A tryptophan on a helix marks this site on the SMI1/KNR4 family protein from Nocardiopsis, with a second tryptophan one turn along and acidic side chains on the neighbouring strands and loops.

Target sequence: MMATVDDLVLLLFPQGPPPPVGDGPPDLPLPADVRELLTRLGSGFEVDNRFHVTVNENTPKWSRIWWRNLRQVHGSDEVTIMGDAPLRGVPLRGAEGGDYRIVFSDLLFLGSDDNGANLYWETVGDPDQWALLAHSGERWARHEMSTVDYLHGLLSGSFRCPVFTLADWPEADLDVVLST

Starting minibinder, 65 residues: MRLSPRRRRFFLSQLRSIDKIYSGNGKDIKDLFSNPELFDDLYEVFSVDGGDREEFDEVVDDFLA

Here is the predicted structure of the unmutated complex.
Amino acid sequence: MMATVDDLVLLLFPQGPPPPVGDGPPDLPLPADVRELLTRLGSGFEVDNRFHVTVNENTPKWSRIWWRNLRQVHGSDEVTIMGDAPLRGVPLRGAEGGDYRIVFSDLLFLGSDDNGANLYWETVGDPDQWALLAHSGERWARHEMSTVDYLHGLLSGSFRCPVFTLADWPEADLDVVLST
Amino acid sequence: MRLSPRRRRFFLSQLRSIDKIYSGNGKDIKDLFSNPELFDDLYEVFSVDGGDREEFDEVVDDFLA
Repeated sequence: MMATVDDLVLLLFPQGPPPPVGDGPPDLPLPADVRELLTRLGSGFEVDNRFHVTVNENTPKWSRIWWRNLRQVHGSDEVTIMGDAPLRGVPLRGAEGGDYRIVFSDLLFLGSDDNGANLYWETVGDPDQWALLAHSGERWARHEMSTVDYLHGLLSGSFRCPVFTLADWPEADLDVVLST
Repeated sequence: MRLSPRRRRFFLSQLRSIDKIYSGNGKDIKDLFSNPELFDDLYEVFSVDGGDREEFDEVVDDFLA
């Protein structure tokens, strides 16, 4: 059963969300559930002073910063990773035998934590079908989930992401602040 | 003008993420700071969020210390 925007908003704000702050979703192609979420909240948000959902007018610029850093580190516009069994079973574009190829310019930055992990969309095809890529150091995890379902699962603890989930996080009570 | 504490913490989290992709691939984040295009990109996002050059230099120096 996939989480809805209402489910996620209830998880983030059990007593109801505060008045919206910020300008809502930026003028970018976005998944419909994310556009609805940002319309409801007015902005992205921060959870437990450590996990950030950051989708705003600066998103393209942050994305390009990440492309450039990844290119510098890998010496190419892409990287192929192996052994991505935790990925939700989507064959990599152009890959055989389970290898996964990440093209850095396909990445659109949407979030991060304070431990050096980033969350991206892989912007291939229809925005409502974009996969999520979590990245920390040399570890990548790909998730074929709606963004709202991923965030709800991660933050409720019902879904474990190998990049973001810790033994002691998330906890039952989330401290959520809207962020502009 | 200086960043809010929240925006400053967010920027630091991005520097930590950059540091981690460099070290995770056997590289040193100081290679970033010797690349003027990447360095200018970082300052640009810092300044759009309301930070000034003095604060940017402080944050970068503290991070590298």

The binder's first helix lays Phe10, Phe11, Gln14, Ile18 and Ile21 across that pair, target Trp62 and Trp66, while its third helix meets target Lys61, Ile65 and Arg68. All structures here are computed predictions, and each outcome comes from evaluating the modelled interface rather than from measurement. Substitutions always refer to the binder.

## Round 1: Phe10Met, Ser13Lys, Glu37Gln

Together, Phe10Met, Ser13Lys and Glu37Gln leave predicted affinity about unchanged, so the starting design remains the current lead. Lys13 adds a salt bridge to target Glu46, but Met10 keeps only target His52 from a patch that also included Thr54, Trp62 and Phe109. Gain and loss may cancel. Position 37 stays peripheral.

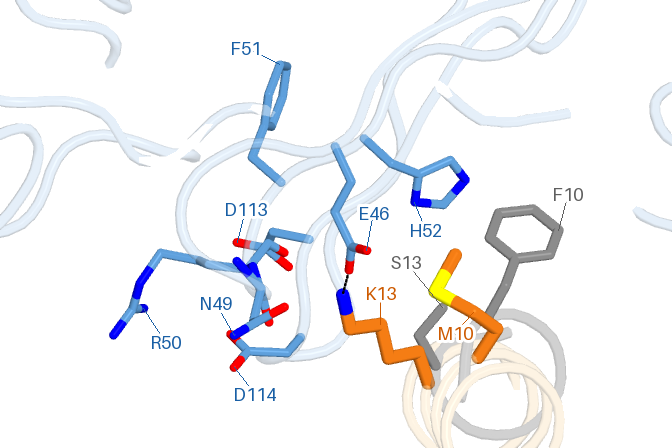
Ser13Lys and Phe10Met, with old side chains gray, new ones orange, and target residues including Glu46, His52 and Asp114 blue. Throughout, dashed lines are the polar contacts of just the one model drawn; some don't hold up in repeat predictions, and the text doesn't count them.

## Round 2: Asn25His, Val45Ile

Predicted affinity is lower with Asn25His and Val45Ile. Ile45 meets the same target residues as valine, and His25 adds target His74. Binder Ile21 slips off target Leu70, but the contacts offer no clear explanation.

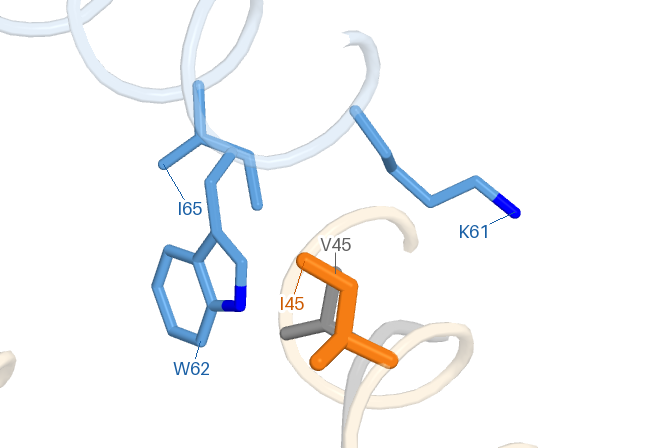
Val45Ile beside target Lys61, Trp62 and Ile65.

## Round 3: Phe11Leu, Lys20Asn

Pairing Phe11Leu with Lys20Asn is predicted to be damaging. Leu11 loses the contact that phenylalanine made with target Trp62, whereas Asn20 still hydrogen bonds to target Ser136 and the loop backbone. Lost aromatic packing seems the likelier cause.

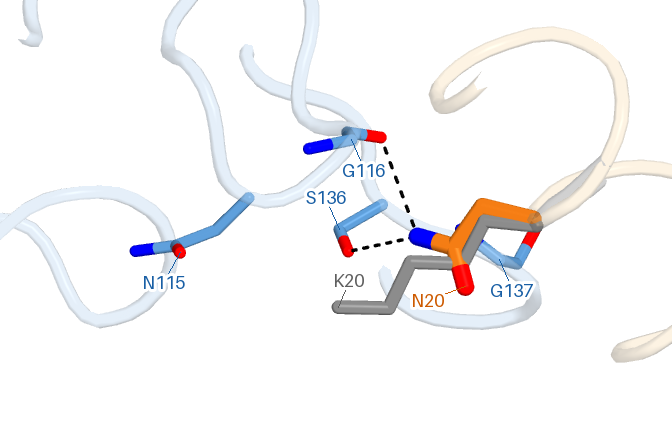
Lys20Asn near target Asn115, Gly116 and Ser136.

## Round 4: Glu37Ile, Leu38Phe

Glu37Ile and Leu38Phe give lower predicted affinity. Ile37 only grazes target Arg68, and Phe38 keeps that arginine but leaves target Asn69. Binder Tyr22 and Asn35 lose hydrogen bonds to target Asn69 and Gln72, respectively, suggesting that the ring unsettles its polar neighbours.

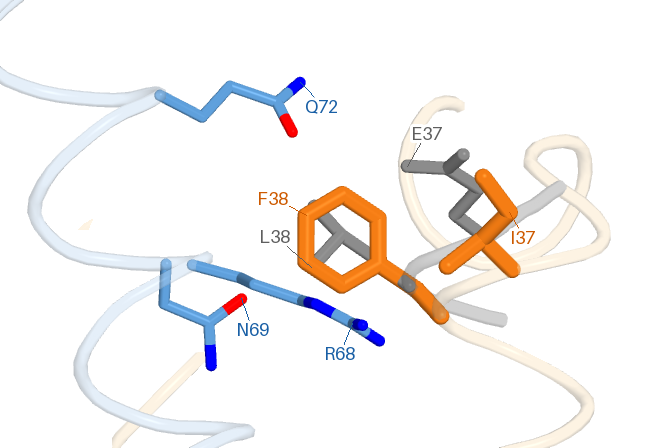
Leu38Phe and Glu37Ile with target Arg68, Asn69 and Gln72.

## Round 5: Arg7Lys, Glu44Trp

The substitutions Arg7Lys and Glu44Trp are predicted to be tolerated, without displacing the current lead. Lys7 drops a hydrogen bond to the backbone of target Thr180. Trp44 rests against target Lys61 but cannot pair with its charge; binder Asp41 takes over that salt bridge, perhaps compensating.

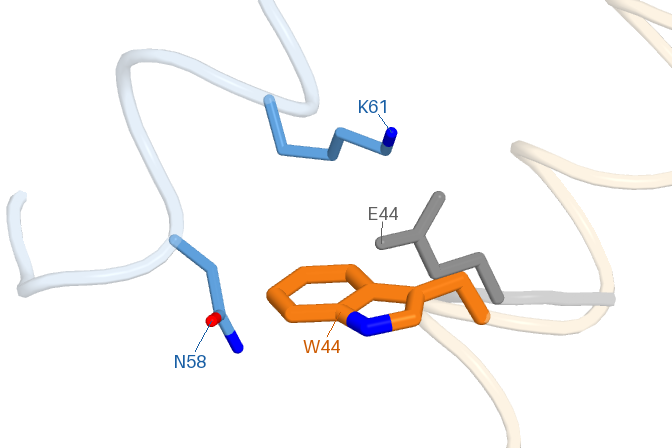
Glu44Trp beside target Asn58 and Lys61.

## Round 6: Arg7Gln, Asn35Leu

Predicted affinity holds about steady with Arg7Gln and Asn35Leu, and neither is kept. Gln7 lets go of target Thr180, while Leu35 exchanges a hydrogen bond to target Gln72 for packing. Both original polar contacts look dispensable.

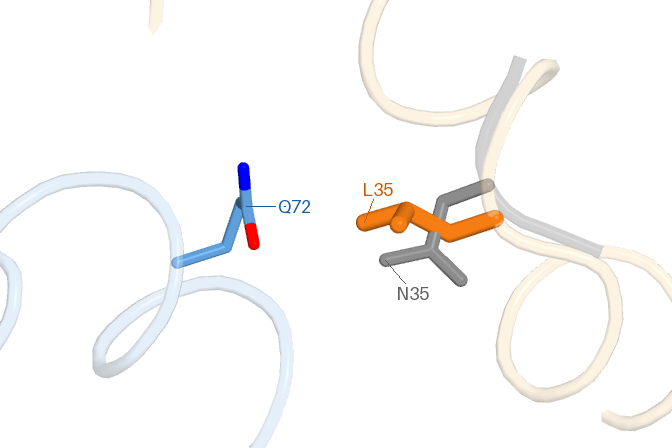
Asn35Leu next to target Gln72.

## Round 7: Ile18Val, Asp41Trp, Leu42Tyr

With Ile18Val, Asp41Trp and Leu42Tyr, predicted affinity is far lower. Trp41 forfeits the salt bridge to target Arg68 and the packing against target Ile65. Tyr42 gains a hydrogen bond to target Asn69, but binder Tyr22 and the shorter Val18 both lose that residue. Any of these changes could contribute.

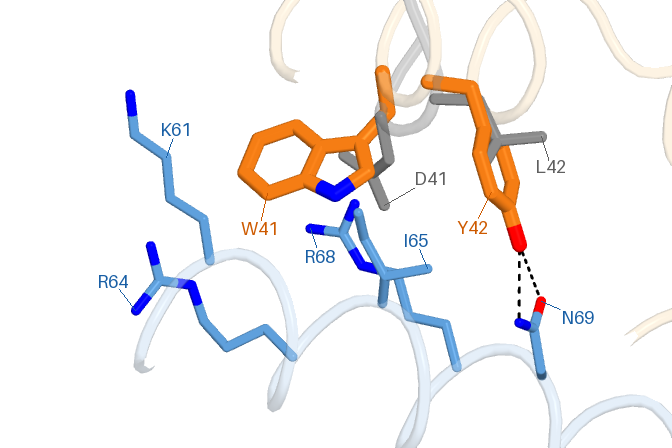
Asp41Trp and Leu42Tyr facing target Ile65, Arg68 and Asn69.

## Round 8: Ser13Arg, Ser17Gly

Ser13Arg and Ser17Gly make predicted affinity far higher, and this design becomes the current lead. Serine at 13 simply lay against target Asp114; the long, cationic arginine also bridges to target Glu46 and hydrogen bonds to the backbone of target Asn49. Gly17 gives up a hydrogen bond to target Asn118, though it may ease the fit beside target Trp66.

Lysine made the same contacts in round 1 without a net gain. The difference could lie in the guanidinium group, the glycine or the retained Phe10.

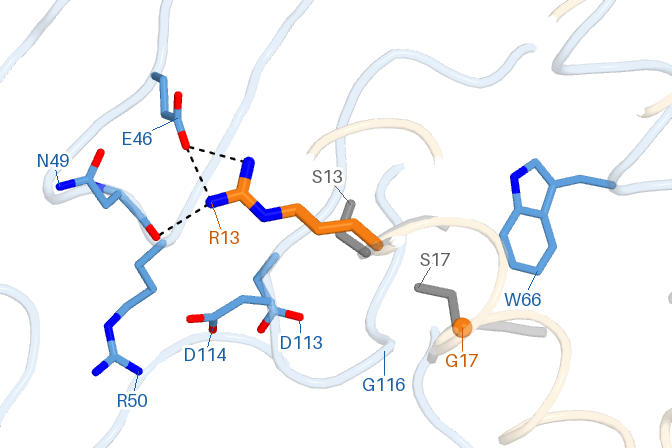
Ser13Arg and Ser17Gly among target Glu46, Asn49, Trp66 and Asp114.

## Round 9: Gln14Thr, Ile21Arg, Leu38Gln

On this new background, Gln14Thr, Ile21Arg and Leu38Gln are predicted to be severely damaging. Thr14 loses glutamine's hydrogen bonds to target Trp66 and Ser112, and Arg21 abandons hydrophobic packing against target Trp66 and Leu70. Despite new hydrogen bonds to target Asn69, the binder shifts and its Phe10 and Phe11 leave target Trp62, as though the helix has lost its anchors.

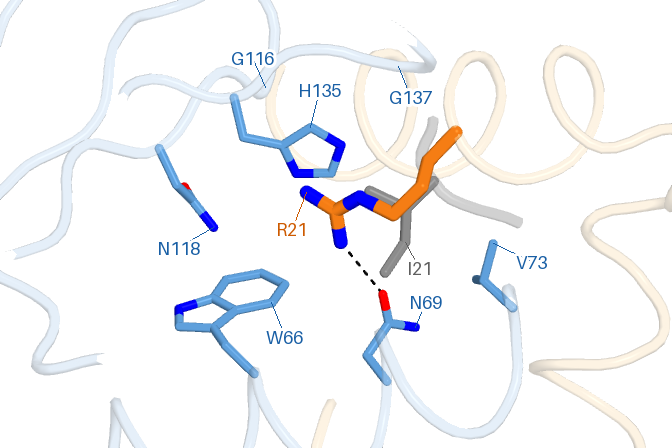
Ile21Arg with target Trp66, Asn69, Val73 and His135.

## Round 10: Phe11Val, Tyr22Phe

Predicted affinity is much lower after Phe11Val and Tyr22Phe. Valine, like leucine earlier, fails to hold target Trp62. Phe22 lacks the hydroxyl for hydrogen bonding to target Asn69 and Gln72, so the cost may be shared.

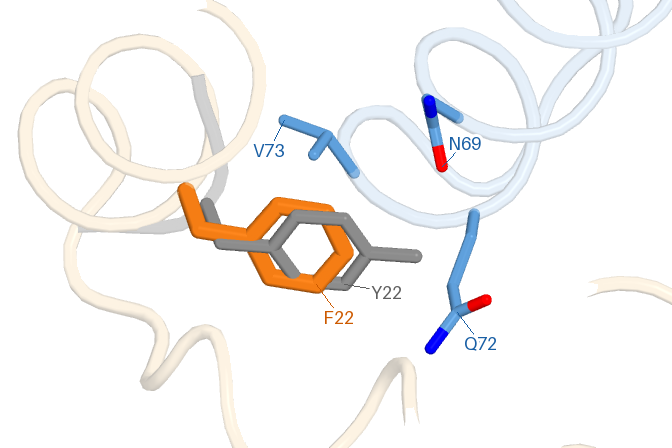
Tyr22Phe beside target Asn69, Gln72 and Val73.

## Round 11: Phe10Glu, Ile21Glu, Lys27Leu

The combination of Phe10Glu, Ile21Glu and Lys27Leu is predicted to be damaging. Glu10 loses target His52 and Trp62, Glu21 retains only target Trp66, and binder Arg13 parts from target Glu46. Carboxylates probably suit this largely nonpolar surface poorly, whatever Leu27 adds against target Gln72.

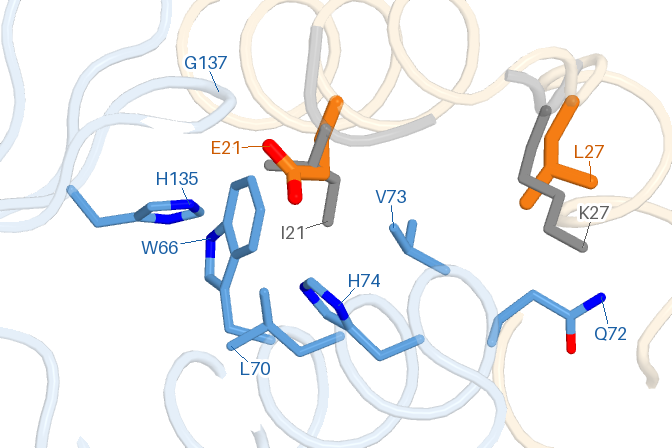
Ile21Glu and Lys27Leu near target Trp66, Leu70, Gln72 and Val73.

## Round 12: Arg6Tyr, Asn25Ile, Val45Leu

Arg6Tyr, Asn25Ile and Val45Leu bring far lower predicted affinity. Tyr6 replaces a salt bridge to target Glu46 with packing, while Ile25 and Leu45 keep their predecessors' partners. Contacts elsewhere with target Asn69, Leu70 and Gln72 disappear. Added bulk may disturb the fit, but the size of the drop is unexplained.

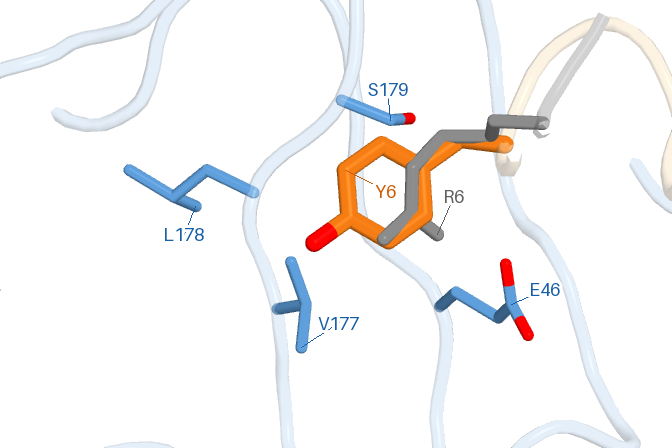
Arg6Tyr with target Glu46, Val177 and Ser179.

## Round 13: Arg6Met, Lys20Asn, Leu38Tyr

Predicted affinity is higher with Arg6Met, Lys20Asn and Leu38Tyr, and all three enter the current lead. Where leucine touched target Arg68 and Gln72, Tyr38 lies along target Ile65, Arg68 and Asn69 and hydrogen bonds to the last. Met6 trades the salt bridge to target Glu46 for packing against target Val177 and Ser179, and Asn20 largely withdraws. Tyrosine is a plausible source of the gain, though it is never tested alone.

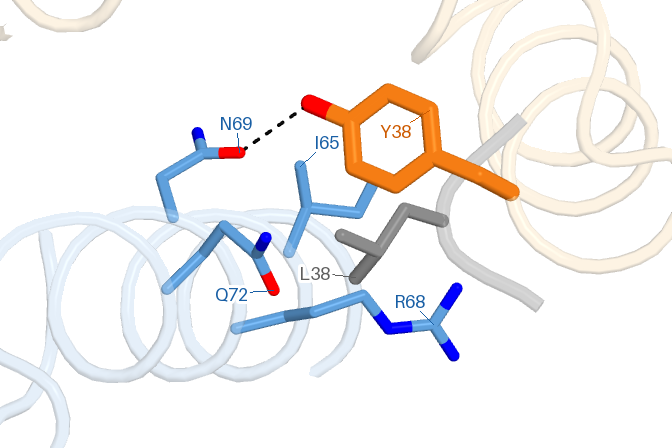
Leu38Tyr alongside target Ile65, Arg68, Asn69 and Gln72.

## Round 14: Asn20Lys, Ile21Leu, Tyr22Asn

Asn20Lys, Ile21Leu and Tyr22Asn are predicted to be tolerated, and the current lead stands. Asn22 loses tyrosine's hold on target Asn69 and Gln72. Leu21 picks up target Asn69 and Lys20 hydrogen bonds to target Asn115, which may make up the difference.

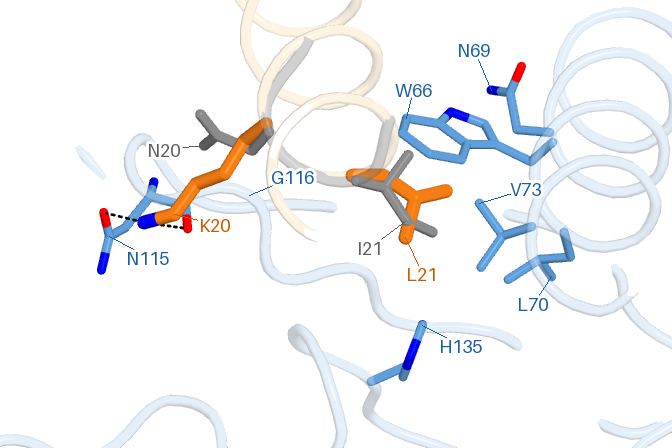
Ile21Leu and Asn20Lys near target Trp66, Asn69, Val73 and Asn115.

## Round 15: Phe10Met, Tyr38Trp

Introducing Phe10Met and Tyr38Trp is predicted to be strongly damaging. Met10 again loses target Trp62 and Phe109. Trp38 keeps only target Arg68, and neither it nor binder Tyr22 hydrogen bonds to target Asn69. A larger ring apparently cannot reproduce tyrosine's fit.

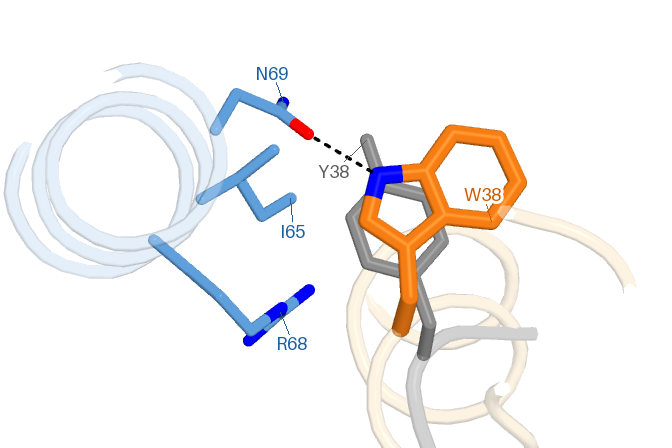
Tyr38Trp facing target Ile65, Arg68 and Asn69.

## Round 16: Ile18His, Lys27Leu, Tyr38Val

For Ile18His, Lys27Leu and Tyr38Val, predicted affinity is far lower. Val38 merely brushes target Arg68, and the hydrogen bonds from binder positions 22 and 38 to target Asn69 vanish again. Leu27 reaches target Val73 and His18 spreads onto target Ile65 and Asn69, though burying a polar ring may carry its own cost.

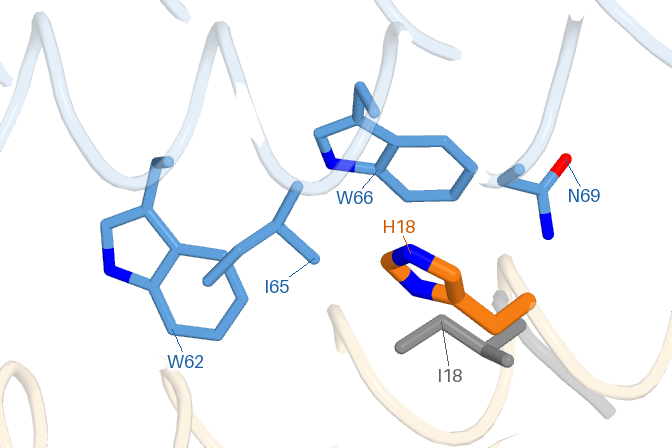
Ile18His among target Trp62, Ile65, Trp66 and Asn69.

## What this target wants

The best design comes from round 13. It carries Arg6Met, Ser13Arg, Ser17Gly, Lys20Asn and Leu38Tyr, and its predicted affinity is far higher than the starting design's, with a confidently modelled interface.

Final sequence: MRLSPMRRRFFLRQLRGIDNIYSGNGKDIKDLFSNPEYFDDLYEVFSVDGGDREEFDEVVDDFLA

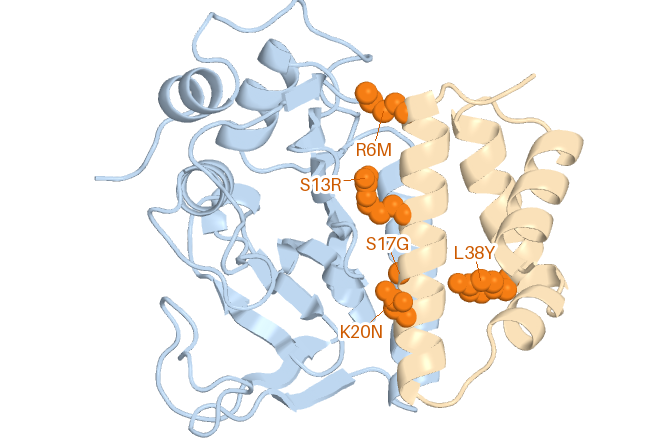
The final complex, with the target pale blue, the binder pale orange and side chains that differ from the start as orange spheres.

Because substitutions always come in groups, preferences at single positions are inferences. On the binder's first helix, the predictions favor phenylalanines at 10 and 11 against target Trp62, glutamine at 14 bonding to target Trp66 and Ser112, and aliphatic residues at 18 and 21 over target Trp66. They also favor arginine at 13, reaching target Glu46 and Asp114, paired with glycine at 17.

On the third helix, they favor tyrosine at 38 to combine packing with a hydrogen bond to target Asn69, aspartate at 41 opposite target Arg68, and a compact valine at 45. Binder positions 7, 35 and 44 look permissive, and Tyr22 seems replaceable when its neighbours compensate. The predictions argue against removing the rings at 10 and 11, placing charge at 10 or 21, shortening 14, or adding bulk at 41 and 45.